Nanobody designs against an Afipia response regulatory domain

Target sequence: MGHALKQTVLVVEDDQLQRELVSLIFEESDLNVIQCRSAEAAAAVLEQTGGDLMLMFTNADLHGEMSGIELAWIAMERFPHIDVIVTSEQAIEDVPDNAMFMQKPWLPLEILRQAEISRQRHTVH

Starting nanobody: QVQLQESGGGLVQPGGSLRLSCAASGSLSSIRIVGWYRQPPGKQREWVATIVSSGRTVYADSVKGRFAISRDNAKNTVYLQMNDLKPEDTAVYYCNAVWRISESWGQGTQVTVSS

Here is the predicted structure of the unmutated complex.
């Protein structure tokens, strides 16, 4: 337990290019990234590794039966230590109060700033 | 602060090539992420390509296979090689550089692809 480990981010996005770009930006912040294409896959990751996640970045409009908003509620309720960012092209009022909304199109700087804020919250004393 | 200056734009026929340059003030090694963006006439700015400090790259579907982003740390410059240009590539092209939690934009260079 004496070795510093990279924090891990969960990226949930059905569009391959957006998923790859967001993941590359988080990796540039020296973070491990788990990529999911659906809310159902992300929910399974939360069940298995949610205790070790720093942040979840999810598109609101995912294919499948579960939306990214429903996924955000699950993360907030069951894993309150995870910082949650919900992104969409449209303004959404249904985002959990403790989650951050990031409207598309976003720029890399916005994601880098949130990564740093989340890292500071997860700094070991 | 890093200042950015684009160059290399111009008028070209369909199927032609251009190489855009984004020259940075100061050391490029401190710049974590460089992206090329474009704004077509009457449309919102859109992402084109990104290169990170490790040299990894990502491209928009509309340009993949035709455009190549690269960086030359010795010249403090990032390039966008544009091949097989099409009329829909007509836009003002901007570079964006990010270091830590700060960013700079260039003023843009016009690319016009016209038959």
């Amino acid at each position: 337990m004496g070795h510093a480990l990279k924090q891990t981010v969960l990226v949930v996005e059905d569009d391959q290019l957006q998923r790859e770009l967001v993941s590359l930006i988080f990796e540039e912040s020296d973070l491990n990234v788990i990529q999911c294409r659906s809310a159902e896959a992300a929910a399974a990751v939360l069940e298995q590794t949610g205790g070790d996640l720093m942040l979840m970045f999810t598109n609101a409009d995912l294919h499948g039966e579960m939306s990214g908003i429903e996924l955000a509620w699950i993360a907030m309720e069951r894993f309150p230590h995870i910082d949650v960012i919900v992104t969409s092209e449209q303004a959404i009022e249904d985002v959990p109060d403790n989650a951050m909304f990031m409207q598309k199109p976003w720029l890399p700087l916005e994601i880098l700033r949130q990564a740093e804020i989340s890292r500071q919250r997860h700094t070991v004393h | 602060q890093v200042q950015l200056q684009e160059s290399g734009g111009g008028l070209v026929q369909p199927g032609g090539s251009l190489r855009l340059s984004c020259a940075a003030s100061g050391s490029l090694s401190s710049i974590r992420i460089v992206g090329w963006y474009r704004q077509p006439p009457g449309k919102q700015r859109e992402w084109v390509a990104t290169i990170v400090s490790s040299g990894r790259t990502v491209y928009a579907d509309s340009v993949k296979g035709r455009f190549a982003i690269s960086r030359d740390n010795a010249k403090n410059t990032v390039y966008l090689q544009m091949n097989d240009l099409k009329p829909e590539d007509t836009a003002v092209y901007y570079c964006n550089a990010v270091w830590r939690i700060s960013e700079s934009w260039g003023q843009g260079t016009q690319v016009t692809v016209s038959s």

The target was a response regulatory domain-containing protein from Afipia. The site comprised two largely helical stretches, L17 to S29 and L107 to E116, mixing leucines with charged residues. Numbering is sequential along each chain, with no antibody scheme applied. All structures and binding effects here were computed, and none was measured.

The first candidate changed the starting baseline by S53F, replacing a CDR2 serine that hydrogen-bonded to target E28. The model suggested that this left affinity lower than before. Phenylalanine only grazed E28, and the loss of the serine hydroxyl, a natural partner for a carboxylate, was the likely cost.

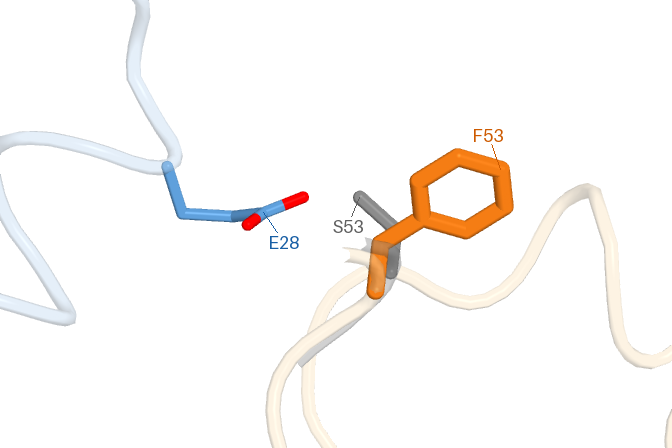
S53F beside target E28, with the old side chain gray, the new one orange and target residues blue, as in all close-ups. Here and below, any dashes link polar atoms that lie close in one sampled model; the text goes by what most predictions agree on, which may be fewer bonds.

I33L altered a CDR1 residue that lay against target I25, E28, P108 and L112, bridging both stretches. Scored against the target, it gave a predicted loss in affinity. Leucine kept only P108. The two side chains are equal in size, so isoleucine's branch near the backbone probably suited the shape of this spot.

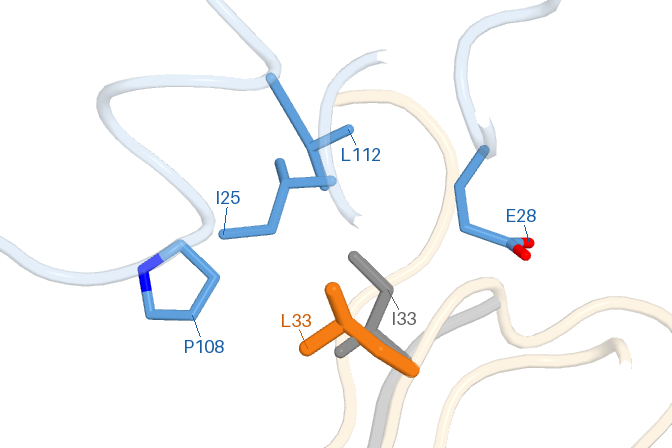
I33L with target I25, E28, P108 and L112.

The next candidate combined V58H in CDR2 with R100T and E103F in CDR3. V58 had rested on target L24 and E103 on L109, while R100 skimmed L112. Predicted binding strength seemed far lower than for the baseline. The model could not place this nanobody reliably, so no contacts could explain the result or single out a change.

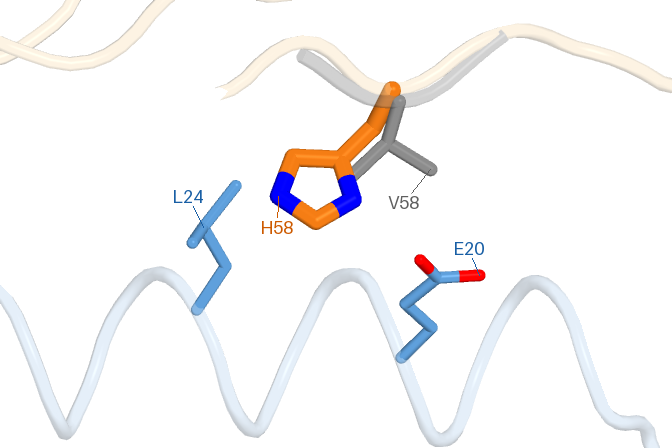
V58H near target E20 and L24, with the variant laid onto the earlier design's pose.

R56K, V98T and I101L came together. In CDR2, R56 had lain on target L24 and formed a salt bridge with E27; in CDR3, V98 had contacted L109 and L112, and I101 only R113. The modelled grip was tighter than before, and this became the baseline. K56 kept L24 without the salt bridge, T98 kept both leucines, and L101 reached L112, R113 and E116. That wider coverage plausibly helped, though the changes were not separated.

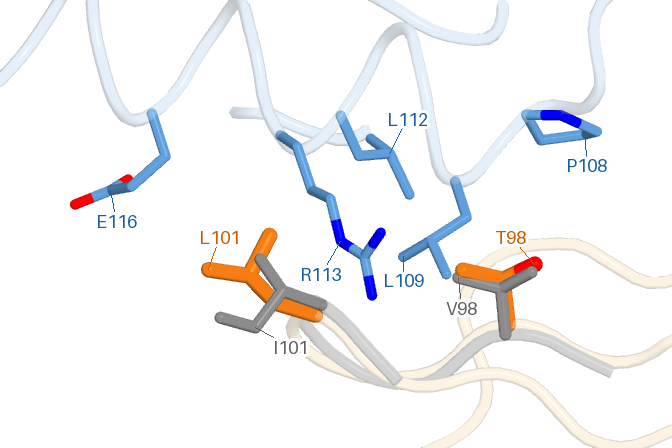
I101L and V98T with target P108, L109, L112, R113 and E116.

K56E, Y59D and L101T then replaced the lysine on target L24, a CDR2 tyrosine at the edge of L17, and the leucine spanning L112, R113 and E116. The model put affinity below the baseline's. E56 still met L24 but brought negative charge close to target E27, D59 stayed marginal, and T101 merely brushed L109 and R113. Binder V58 also lost L24. Repulsion and reduced packing could both have contributed.

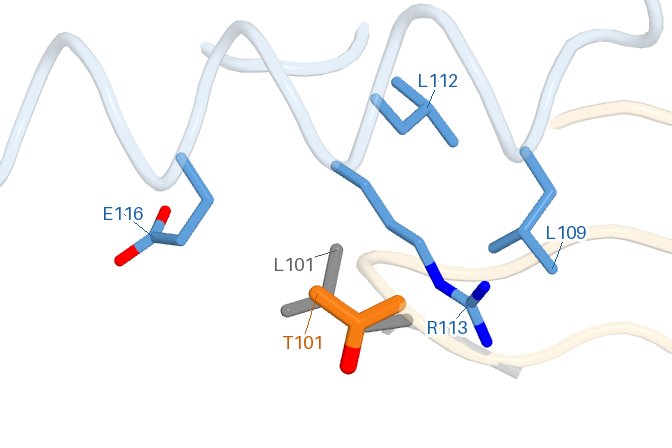
L101T with target L109, L112, R113 and E116.

S102R and E103D changed neighbors in CDR3, of which the serine had grazed target L109 and the glutamate had packed against it. The pair scored a predicted gain in affinity and was carried forward. Both contacts stayed much the same, but the backbone of binder L101 gained a hydrogen bond to target R113. The benefit may therefore have come indirectly, from how the loop sat.

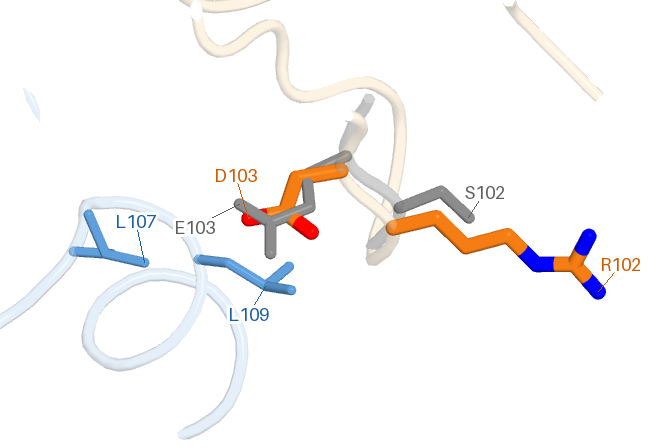
E103D and S102R with target L107 and L109.

S53P was paired with R100I. The serine now held target E28 through both backbone and side-chain hydrogen bonds, while the arginine hardly reached L112. Computed binding strength fell far below the baseline's. P53 touched E28 without either bond, and I100 found no stable contact. Proline has neither a hydroxyl nor a backbone NH to donate, which probably mattered, although the isoleucine may have shared the blame.

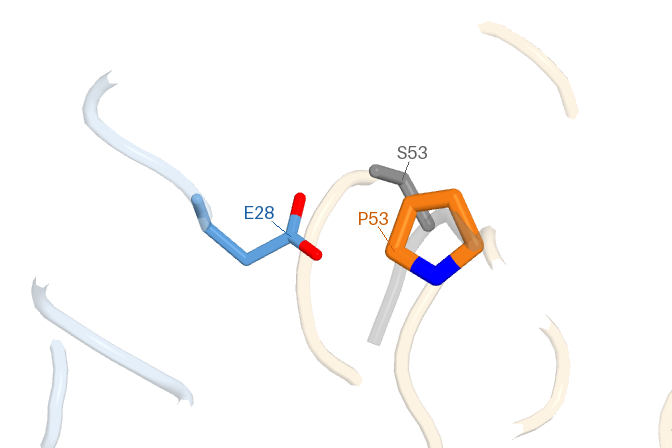
S53P beside target E28.

R100G, on its own, removed that CDR3 arginine and its slight contact with target L112. The predicted grip was tighter, and the candidate became the baseline. Glycine made no lasting contact itself, but binder R32 in CDR1 now packed against L112. Removing a long side chain may have made room for R32 or let the loop relax.

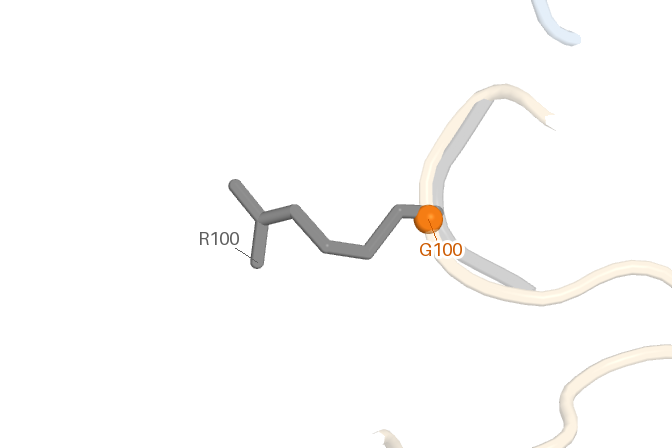
R100G, with no target residue close enough to be drawn.

I33L, T50S and S53G were applied together. I33 had bridged target I25, E28, P108 and L112, T50 in CDR2 had rested on L21, and S53 had bonded to E28. The model suggested much lower affinity. L33 again kept only P108, while S50 and G53 scarcely reached their partners. Binder V52 gained L24, but T98 lost L109. Weakening several adjacent contacts at once likely accounted for the size of the drop.

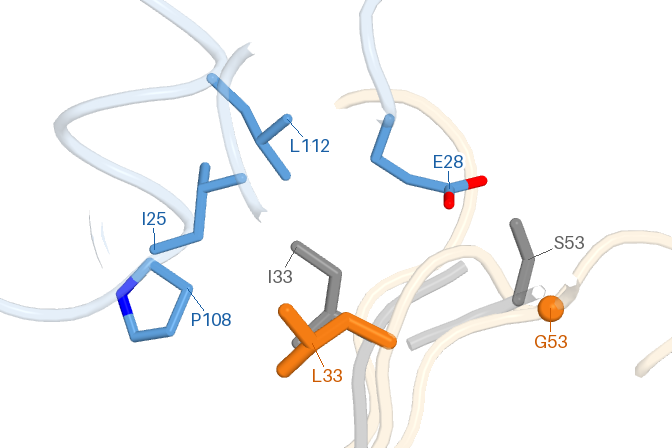
I33L and S53G with target I25, E28, P108 and L112.

V52T put a hydroxyl on a CDR2 residue that, in this baseline, only skirted target L24 and E28. It scored essentially no change in predicted affinity and was not kept. T52 settled against L24 while binder L101 lost L112, so the two effects may have cancelled.

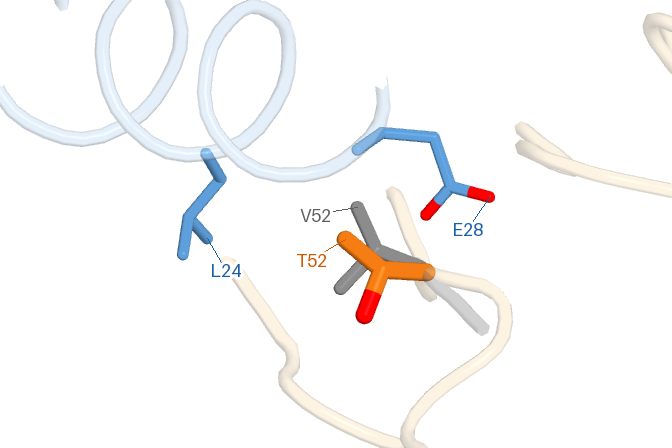
V52T with target L24 and E28.

I33F, V58Y and D103V replaced the isoleucine between the target's two stretches, the valine on L24 and the aspartate on L109. Binding seemed far weaker in the model than for the baseline. No dependable bound arrangement emerged. Two aromatic rings may have crowded positions suited to smaller side chains, but there were no contacts to confirm it.

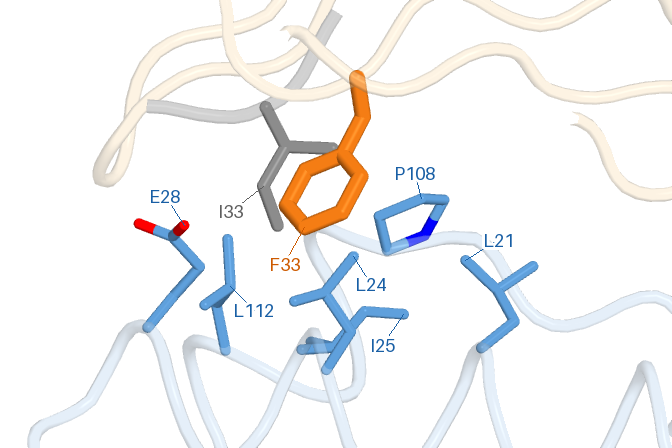
I33F with target L21, L24, I25, E28, P108 and L112.

V58L and L101G changed the valine on target L24 and the leucine across L112, R113 and E116. The computed grip was looser than before. L58 contacted E20 and L21 instead of L24. G101 retained the backbone bond to R113 but had no side chain to pack, and binder R32 lost L112. The uncovering of L112 was a plausible cause, though V58L was never tested alone.

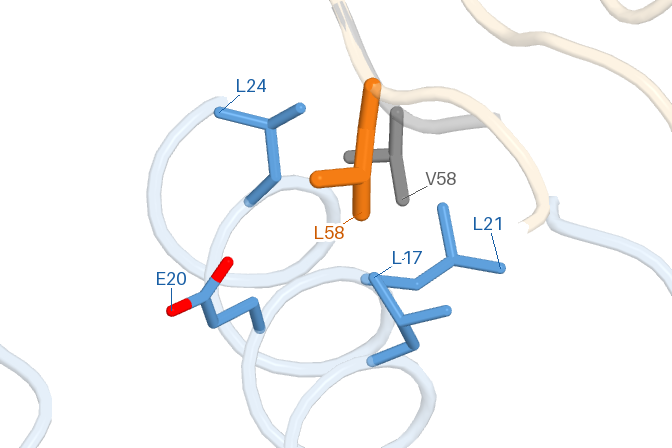
V58L with target L17, E20, L21 and L24.

L101H changed only that leucine, with its packing on target L112, R113 and E116. The model suggested a lower affinity than the baseline's. Histidine preserved the backbone bond to R113 and lost all three packing contacts. This isolated change implied that the leucine side chain contributed something beyond the backbone bond, probably a close nonpolar fit.

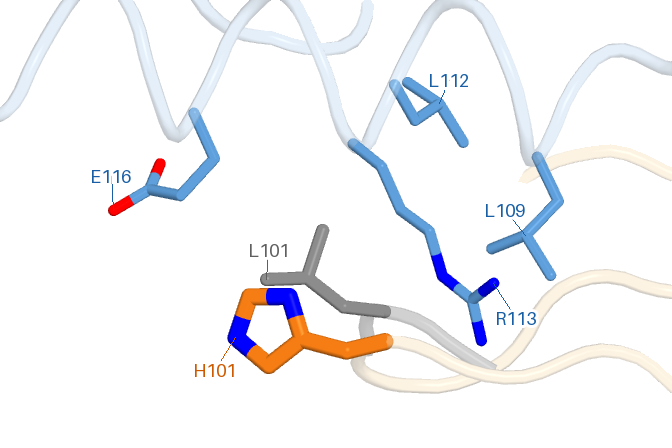
L101H with target L109, L112, R113 and E116.

R32K came with T98F. R32 had hydrogen-bonded to the backbone of target E28 and lain against E28 and L112, while T98 sat on L109 and L112. The candidate scored a large predicted loss in affinity. K32 was left with only a glancing contact at E28. F98 still met both leucines, and binder V52 gained L24 and E28. Lysine apparently could not stand in for arginine's broad guanidinium group, though the bulk of F98 may also have hurt.

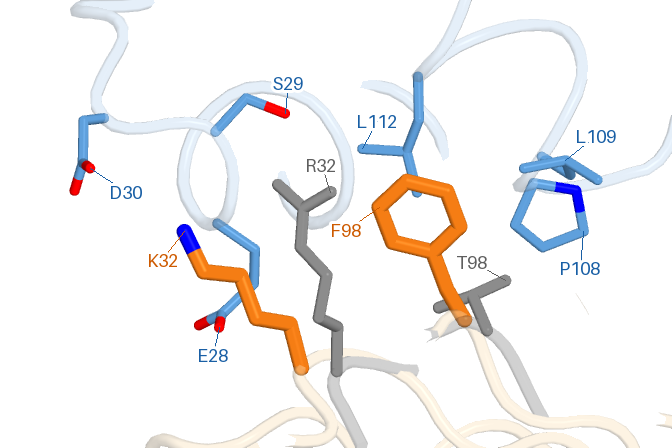
T98F and R32K with target E28, S29, D30, P108, L109 and L112.

S53P, Y59P and L101I replaced the serine bonded to target E28, the tyrosine grazing L17 and the leucine over L112, R113 and E116. Predicted binding strength was below the baseline's. P53 again touched E28 without hydrogen bonds, P59 remained peripheral, and I101 kept only the backbone bond to R113. Binder R32 gained a salt bridge with E28, V52 gained L24 and V58 gained E20, but these apparently did not cover the losses.

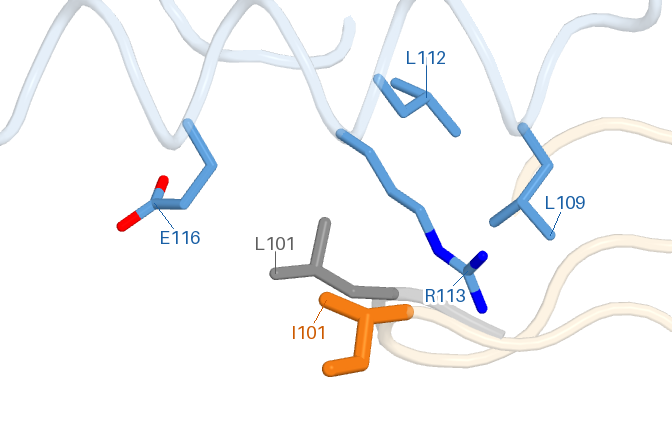
L101I with target L109, L112, R113 and E116.

S53F returned alongside T98S, altering the hydrogen-bonding partner of target E28 and the threonine on L109 and L112. The modelled grip was looser than the baseline's. F53 hardly met E28, and S98, a methyl group short of threonine, only brushed P108, L109 and L112. Binder V52 gained E28, while R32 lost its packing on E28 and L112. Since S53F had already scored lower alone, the cost of T98S remained uncertain.

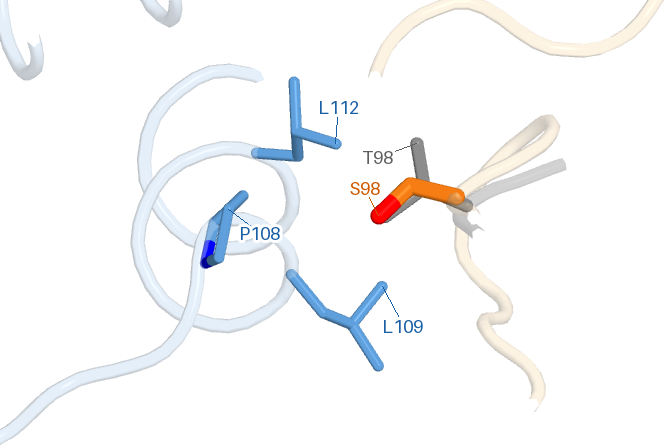
T98S with target P108, L109 and L112.

S53H, L101D and R102W changed the serine on target E28, the leucine over L112, R113 and E116, and an arginine at the fringe of L109 and R113. The model suggested affinity far below the baseline's. H53 kept only the backbone bond to E28, W102 grazed L109, and binder V52 gained E28. D101 kept its backbone bond and added a salt bridge to R113, but lost the leucine's packing. An exposed charge pair probably could not repay the lost packing and side-chain hydrogen bond.

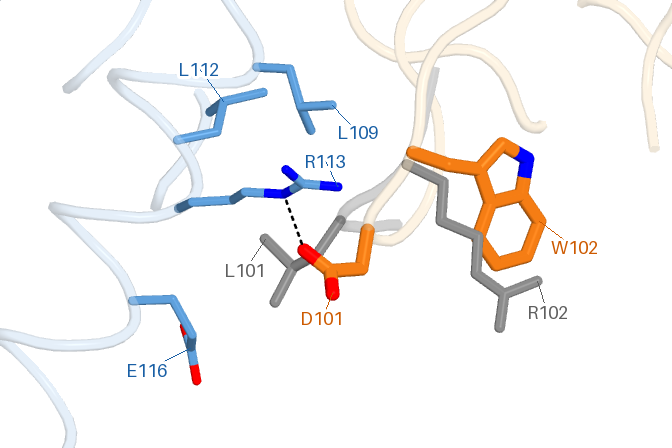
L101D and R102W with target L109, L112, R113 and E116.

The best design was the baseline established by R100G, carrying R56K, V98T, R100G, I101L, S102R and E103D. It was predicted to bind far better than the starting nanobody, with a confidently modelled interface.

Final nanobody: QVQLQESGGGLVQPGGSLRLSCAASGSLSSIRIVGWYRQPPGKQREWVATIVSSGKTVYADSVKGRFAISRDNAKNTVYLQMNDLKPEDTAVYYCNATWGLRDSWGQGTQVTVSS

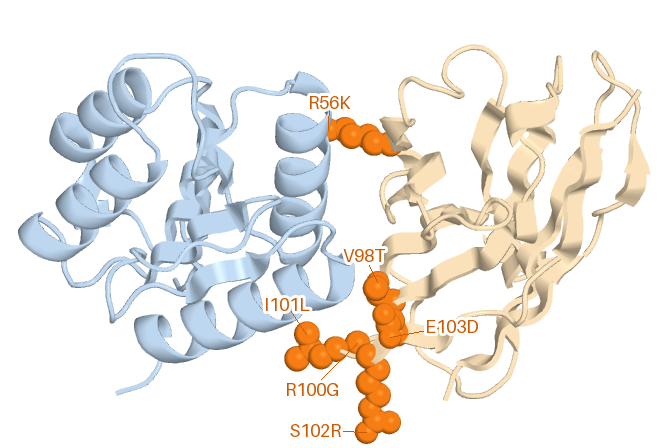
The final complex, with the target pale blue, the binder pale orange and side chains that differ from the start as orange spheres.

The predictions favored a binder that held target E28 with hydrogen bonds and covered the surrounding leucines with well-fitted side chains. Single changes gave the clearest support to binder I33 between the two stretches, a small hydroxyl-bearing S53 at E28, L101 across L112, R113 and E116, and glycine in place of arginine at 100. Grouped changes suggested keeping R32 on E28 and L112, T50 on L21, V58 on L24, and compact T98 and D103 on L109. Lysine served at 56, and position 52 accepted valine or threonine. Framework Y37 and W105 on target L107, and W47 on L21, were part of the interface but were never varied.

The predictions argued against leucine at binder position 33, giving up the serine at 53, and trading away the leucine's packing at 101. With less certainty, they also disfavored aromatic bulk at 33, 58 and 98, and negative charge at 56 beside target E27.